Mutations in a minibinder directed at a Methylophaga Mth938-like protein

An arginine in a loop, directly after two glutamates, is the most distinctive residue of this site on the Mth938-like domain-containing protein from Methylophaga. Nearby, a helix and neighbouring strands present a mixture of nonpolar, polar and acidic side chains.

Target sequence: MKLSEEAVFEFNQIHSYDEQSVTVRQKNTQILKSYDLGFVLTPNQIIENIDVTNIQNLSADTLSALKALAPEVIIFATEAGLSFPLINMAKYFNEQGIGTEFMTLSSACHTYNLLLAEERSVVLLISP

Starting 64-residue minibinder: MSEEELTREALAAMLEAYREFKKEHPGASKESAILSAKLYGRREYGALSEAVAIAFELFLETIS

Folding the sequences together gives this model.
Amino acid sequence: MKLSEEAVFEFNQIHSYDEQSVTVRQKNTQILKSYDLGFVLTPNQIIENIDVTNIQNLSADTLSALKALAPEVIIFATEAGLSFPLINMAKYFNEQGIGTEFMTLSSACHTYNLLLAEERSVVLLISP
Amino acid sequence: MSEEELTREALAAMLEAYREFKKEHPGASKESAILSAKLYGRREYGALSEAVAIAFELFLETIS
């Protein structure tokens, strides 16, 4: 599918992924760079120094950082099943007007790019 | 407009947004289209769309 080149050019896009990494086409420059799993991607930022190893127990600092991004939705790329910690985290964000979705890495990457094409404010949290 | 009428309007709008998204992105997954529709609903109807989201997803299961 062909996306609007101007809108896509302004934002970080997902180029490809595998079981160990995600390749991002960086905003404006269009330079491809591969990132090991365990980072946060937004249309405008790539945040590597953030502990997302266990999404069932994200630190208060990590939760605060995600909230500060104030996206329309956070997509959690994870194989984790539903649990009370994840439900409580979702409620925390939902109560502040931030949507939450849990998907596999492949679904999350494809959904991120599609929402980006719709010019939505999306945060992708990629758990290792 | 009554709360019931607004609820029906929100559900209908979200269903239309879902269909439009799938039409514009034929290869898109159901998950992607559902999320796109929910974001549209929240933008247009605020908290009301959150209340109807469950009905929206259940309805899609019956028509897909």

The structures and binding effects described here may be plausible, but all are computed and none is measured.

Trial 1 changes glutamate 31 to asparagine in the binder's second helix, and the variant ranks lower than the start. Neither sequence can be placed reliably on the target, so contacts cannot explain the difference. The start remains the working design.

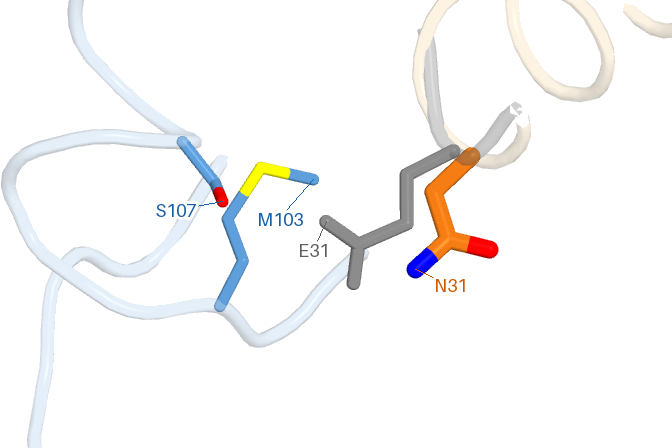
Glutamate 31 to asparagine near target Met103 and Ser107, with the old side chain gray, the new one orange and target residues blue. Dashes in these pictures mark polar contacts in a single prediction; the text counts only contacts that most of the models share.

Trial 2 combines serine 36 to tyrosine with tyrosine 40 to histidine, both in the second helix, and predicted binding is greatly improved. The binder now takes up a defined position, with Tyr36 against target Leu115 and Glu118 and His40 just grazing target Arg120. The aromatic ring plausibly covers surface that serine cannot reach, although this trial does not separate the two mutations. Both enter the working design.

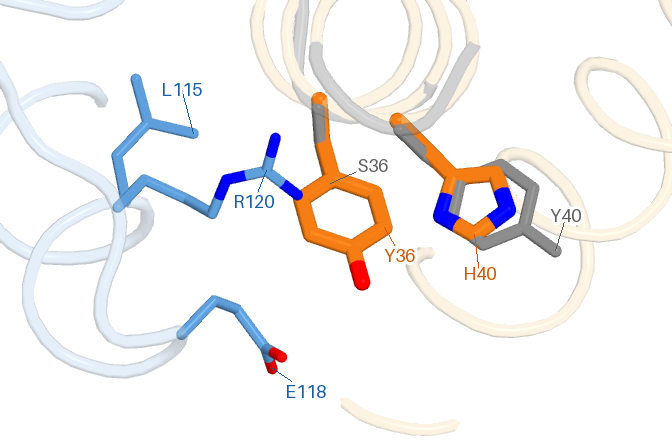
Serine 36 to tyrosine and tyrosine 40 to histidine, with target Leu115, Glu118 and Arg120.

Trial 3 pairs serine 32 to histidine with arginine 43 to histidine in the same helix, giving a large predicted loss. In the working design, Ser32 rests against target Thr111 and hydrogen bonds to it. Binder Arg43 forms a salt bridge with target Glu72 and lies against target Arg120 despite their like charges. The variant has no reliable placement, and either mutation could be responsible. Neither is kept.

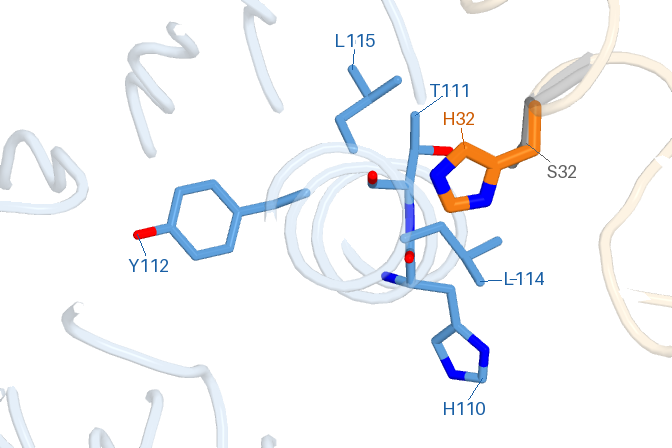
Serine 32 to histidine, overlaid on the earlier pose, with target His110, Thr111, Tyr112, Leu114 and Leu115.

Trial 4 makes arginine 43 to histidine alone, and it ranks far worse than the working design. His43 keeps no stable contact, probably because it is too short and too rarely charged to replace the bridge to target Glu72. Arg43 stays.

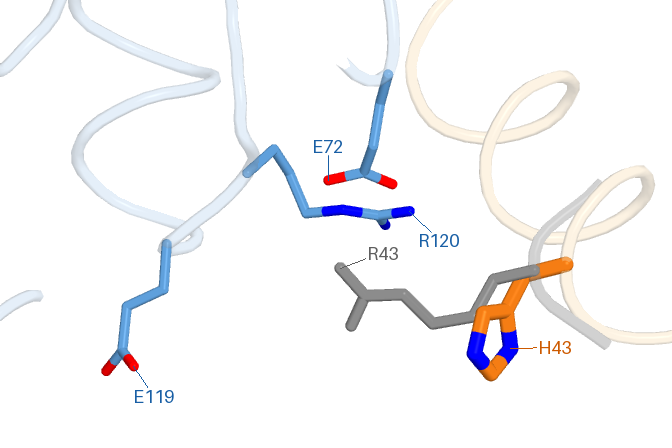
Arginine 43 to histidine, with target Glu72, Glu119 and Arg120.

Trial 5 changes glutamate 24 to lysine in the first helix, and the modelled interaction gets stronger. Glu24 holds a negative charge close to target Glu118, whereas Lys24 lies against that residue and forms a salt bridge. Turning repulsion into attraction likely explains the gain, even though binder Leu39 stops packing against target Arg120. Lys24 is carried forward.

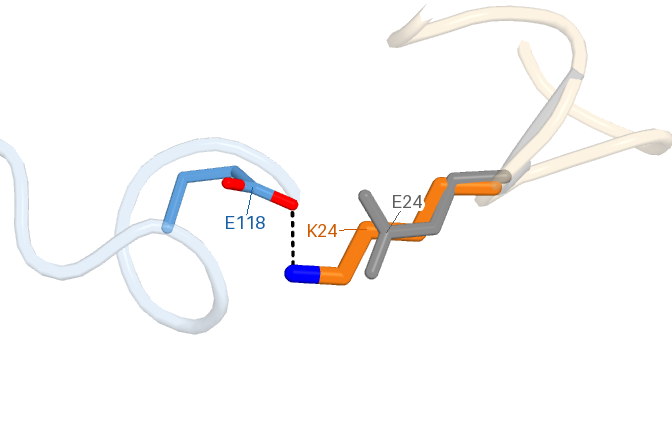
Glutamate 24 to lysine, with target Glu118.

In trial 6, phenylalanine 21 to tyrosine in the first helix sharply reduces predicted binding. Both rings sit against target Leu114 and Glu118, so the contacts do not account for the loss. The added hydroxyl may be costly to bury, and Phe21 is retained.

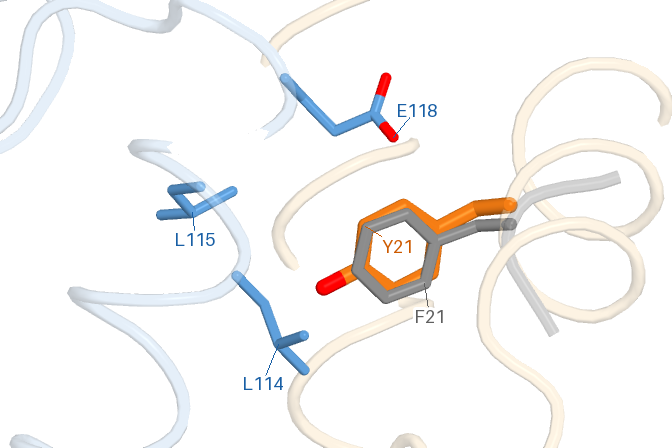
Phenylalanine 21 to tyrosine, with target Leu114, Leu115 and Glu118.

Trial 7, arginine 43 to tyrosine, ranks lower and is set aside. Tyr43 only brushes target Glu72 and Arg120, and the salt bridge is gone. Together with the histidine result, this suggests that the position needs a long, positively charged side chain.

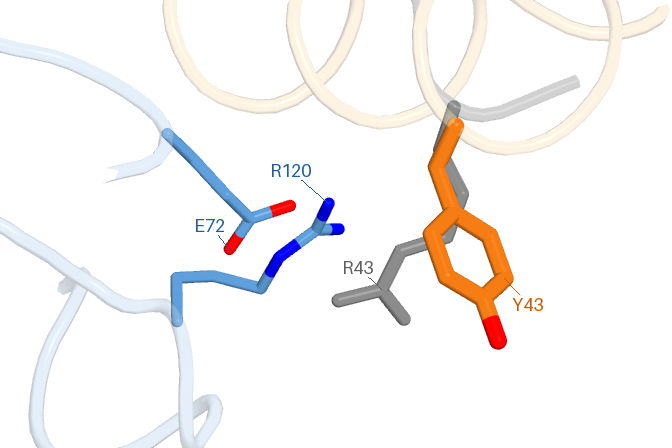
Arginine 43 to tyrosine, with target Glu72 and Arg120.

Trial 8 changes glutamate 31 to arginine, and predicted binding is essentially unchanged. Both side chains lie against target Met103, but a hydrogen bond to target Ser107 gives way to one with the backbone of target Phe102. Binder Ser32 also loses its packing against target Thr111. The sign of the charge seems to matter little here, and the working design keeps Glu31.

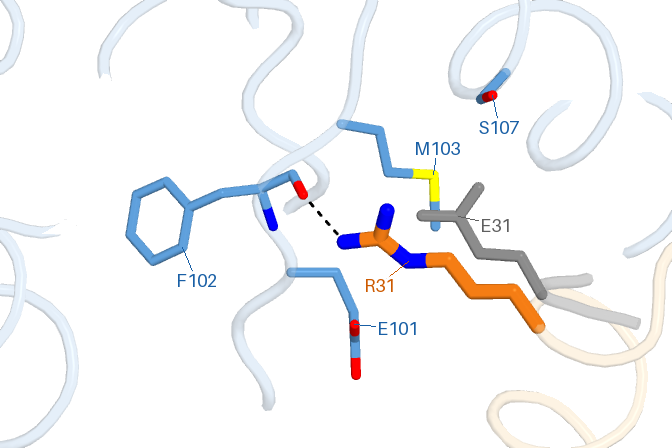
Glutamate 31 to arginine, with target Glu101, Phe102, Met103 and Ser107.

With serine 32 to aspartate in trial 9, the modelled interaction gets much weaker. The binder adopts a different pose, in which Asp32 forms a salt bridge with target Lys91 in place of serine's contacts with target Thr111. A carboxylate may fit poorly where the small hydroxyl sits, and the mutation is dropped.

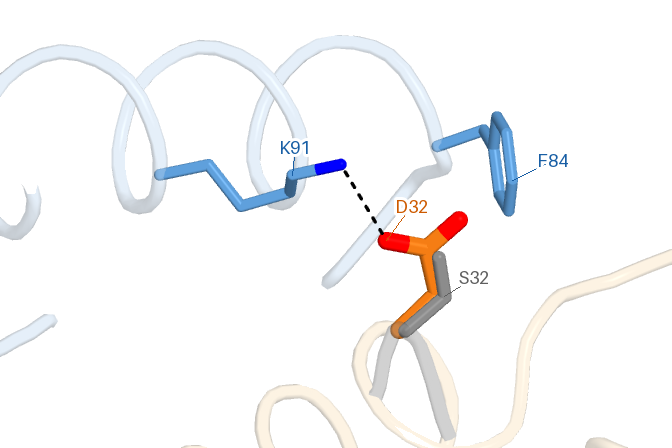
Serine 32 to aspartate, with the old binder overlaid on the new pose beside target Phe84 and Lys91.

Trial 10, glutamate 31 to tryptophan, gives a predicted loss and is not adopted. Trp31 finds no lasting contact to replace those with target Met103 and Ser107, and binder Leu39 loses its backbone hydrogen bond to target Arg120. The long, flexible, polar side chains of glutamate and arginine appear to suit this position better than a bulky ring.

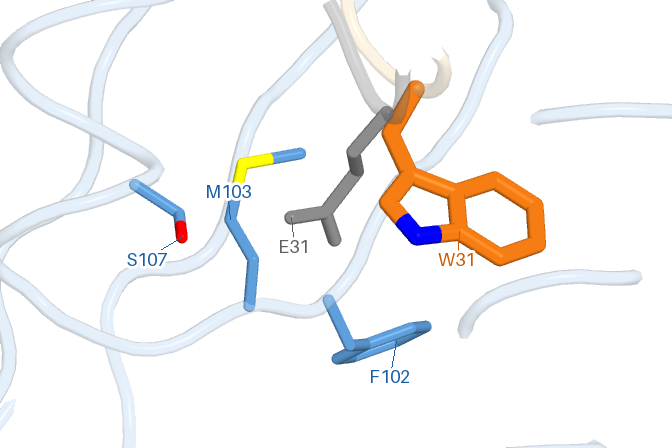
Glutamate 31 to tryptophan, with target Phe102, Met103 and Ser107.

Trial 11 combines lysine 24 to glutamate with leucine 39 to alanine, and it ranks far lower. In the working design, Lys24 pairs with target Glu118, while Leu39 reaches from the second helix to target Glu72, Val73 and Leu115. The variant cannot be placed with confidence. Because the trial 2 design has a defined pose with Glu24, this points to the shortened side chain at position 39. Both mutations are discarded.

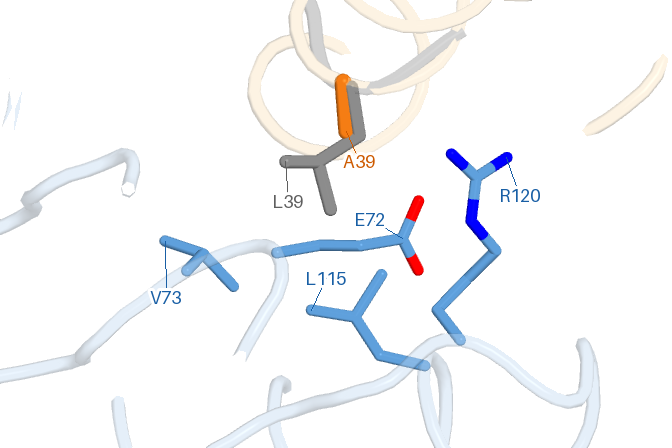
Leucine 39 to alanine, overlaid on the earlier pose, with target Glu72, Val73, Leu115 and Arg120.

Trial 12 changes serine 32 to glutamate, and predicted binding is greatly reduced. The pose shifts, with Glu32 lying against target Phe84 and bridging to target Lys91 instead of meeting Thr111. Every replacement tried here is larger than serine, which suggests that the original pose needs a small, neutral residue. Ser32 stays.

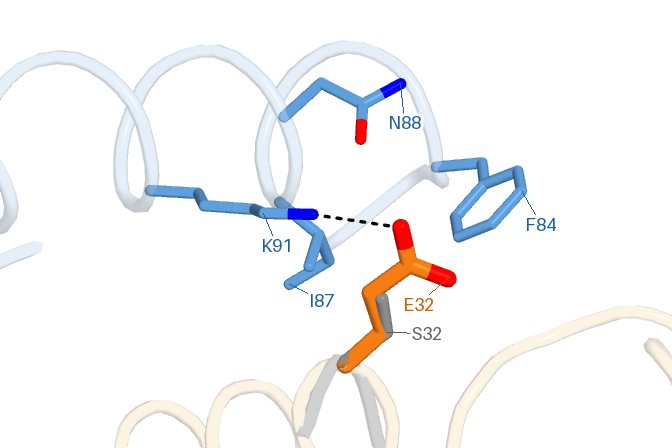
Serine 32 to glutamate, with the old binder overlaid on the new pose beside target Phe84, Ile87, Asn88 and Lys91.

Trial 13 joins tyrosine 36 to valine with leucine 39 to threonine, and the result is a large predicted loss. Tyr36 covers target Leu115, Glu118 and Arg120 in the working design, sharing Leu115 with binder Leu39. With both side chains shortened, no dependable pose emerges, perhaps because too little packing remains. Their effects cannot be separated here, and neither mutation is kept.

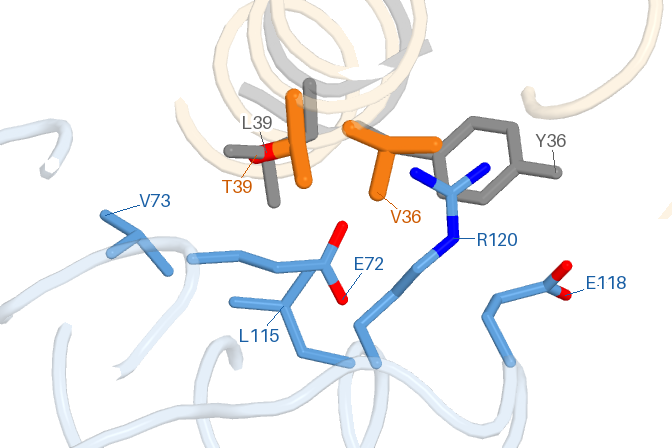
Tyrosine 36 to valine and leucine 39 to threonine, with target Glu72, Val73, Leu115, Glu118 and Arg120.

Trial 14, leucine 39 to aspartate, ranks far worse. Asp39 gains a salt bridge with target Arg120, but it gives up leucine's packing and brings a negative charge near target Glu72. In line with the alanine and threonine variants, the surface around target Val73 and Leu115 seems to need nonpolar bulk, for which an ion pair is no substitute. Leu39 is retained.

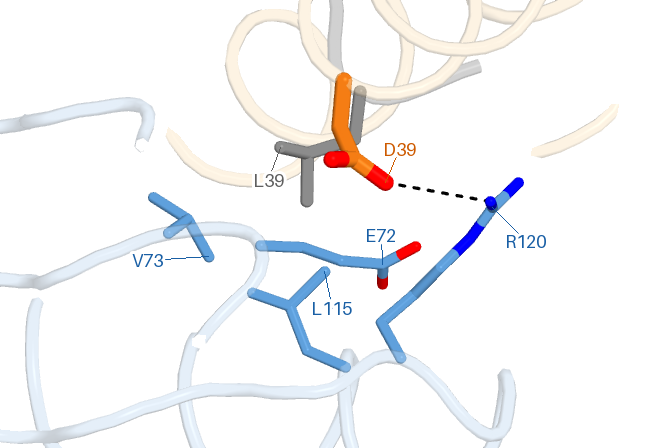
Leucine 39 to aspartate, with target Glu72, Val73, Leu115 and Arg120.

Trial 15 makes tyrosine 36 to valine alone, and the modelled interaction becomes far weaker. Val36 only skims target Leu115 and Arg120 and no longer reaches Glu118. Binder Lys24 also stops packing against Glu118, although binder Leu39 gains packing against Arg120. The reach of the ring therefore appears important in itself, and Tyr36 stays.

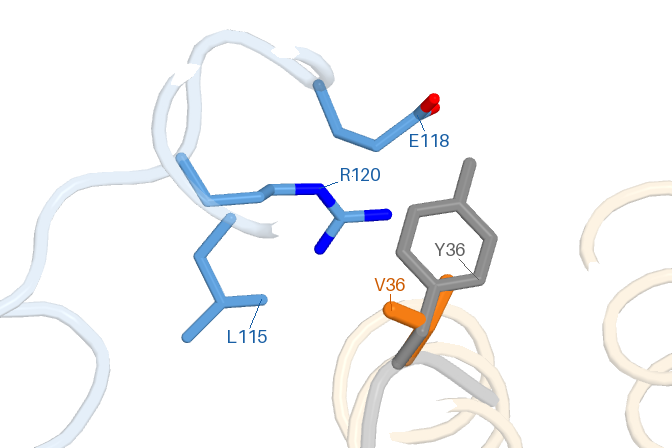
Tyrosine 36 to valine, with target Leu115, Glu118 and Arg120.

Trial 16 changes leucine 48 to glutamine in a binder loop, giving a predicted gain. Leu48 has no persistent contact with the target, whereas Gln48 hydrogen bonds to the backbone of target Glu95 and rests against target Gly97. The amide probably extends the interface by engaging exposed backbone near the end of a target helix. The mutation is kept.

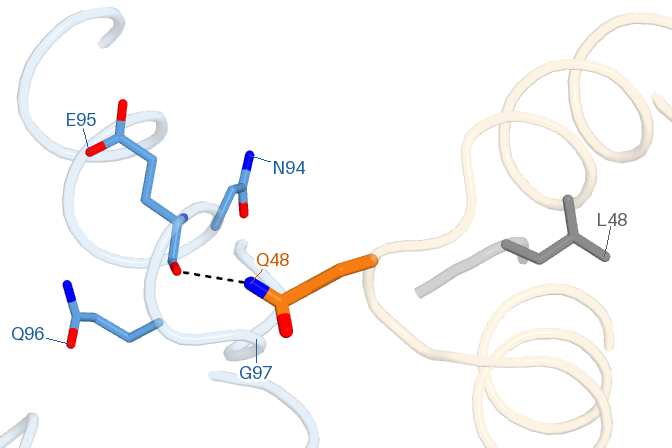
Leucine 48 to glutamine, with the old binder overlaid on the new pose beside target Asn94, Glu95, Gln96 and Gly97.

The best design overall is that of trial 16, which differs from the start by Lys24, Tyr36, His40 and Gln48. It ranks far higher than the start, and its interface is predicted with confidence.

Final sequence: MSEEELTREALAAMLEAYREFKKKHPGASKESAILYAKLHGRREYGAQSEAVAIAFELFLETIS

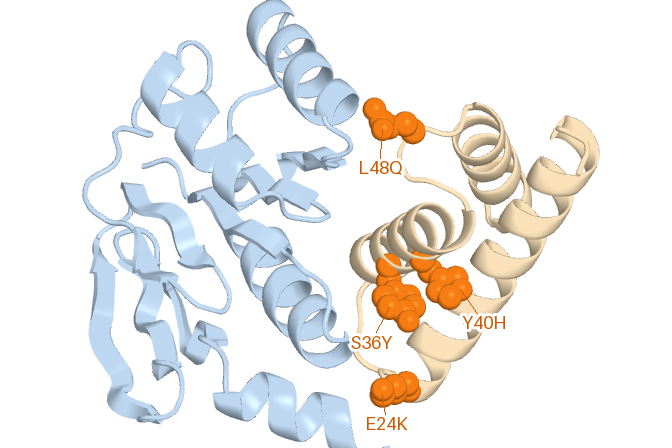
The whole final complex, with the target pale blue, the binder pale orange and side chains that differ from the start as orange spheres.

The predictions favor a binder that covers the target's Val73, Leu114 and Leu115 with sizeable nonpolar or aromatic side chains, here Phe21, Tyr36 and Leu39. Around these they favor positive charges facing target glutamates, with Lys24 at Glu118 and Arg43 at Glu72. Binder Leu35 adds packing against target Ile75, Glu101 and Leu115, and binder Lys38 pairs with Glu101, though neither position is varied. The preferred polar contacts come from a small serine at binder position 32, a long flexible residue of either charge at 31, and glutamine at 48. The changes to avoid are shorter side chains at 36 or 39, acidic residues at 24, 32 or 39, rings at 31 or 43, and a hydroxyl on the ring at 21.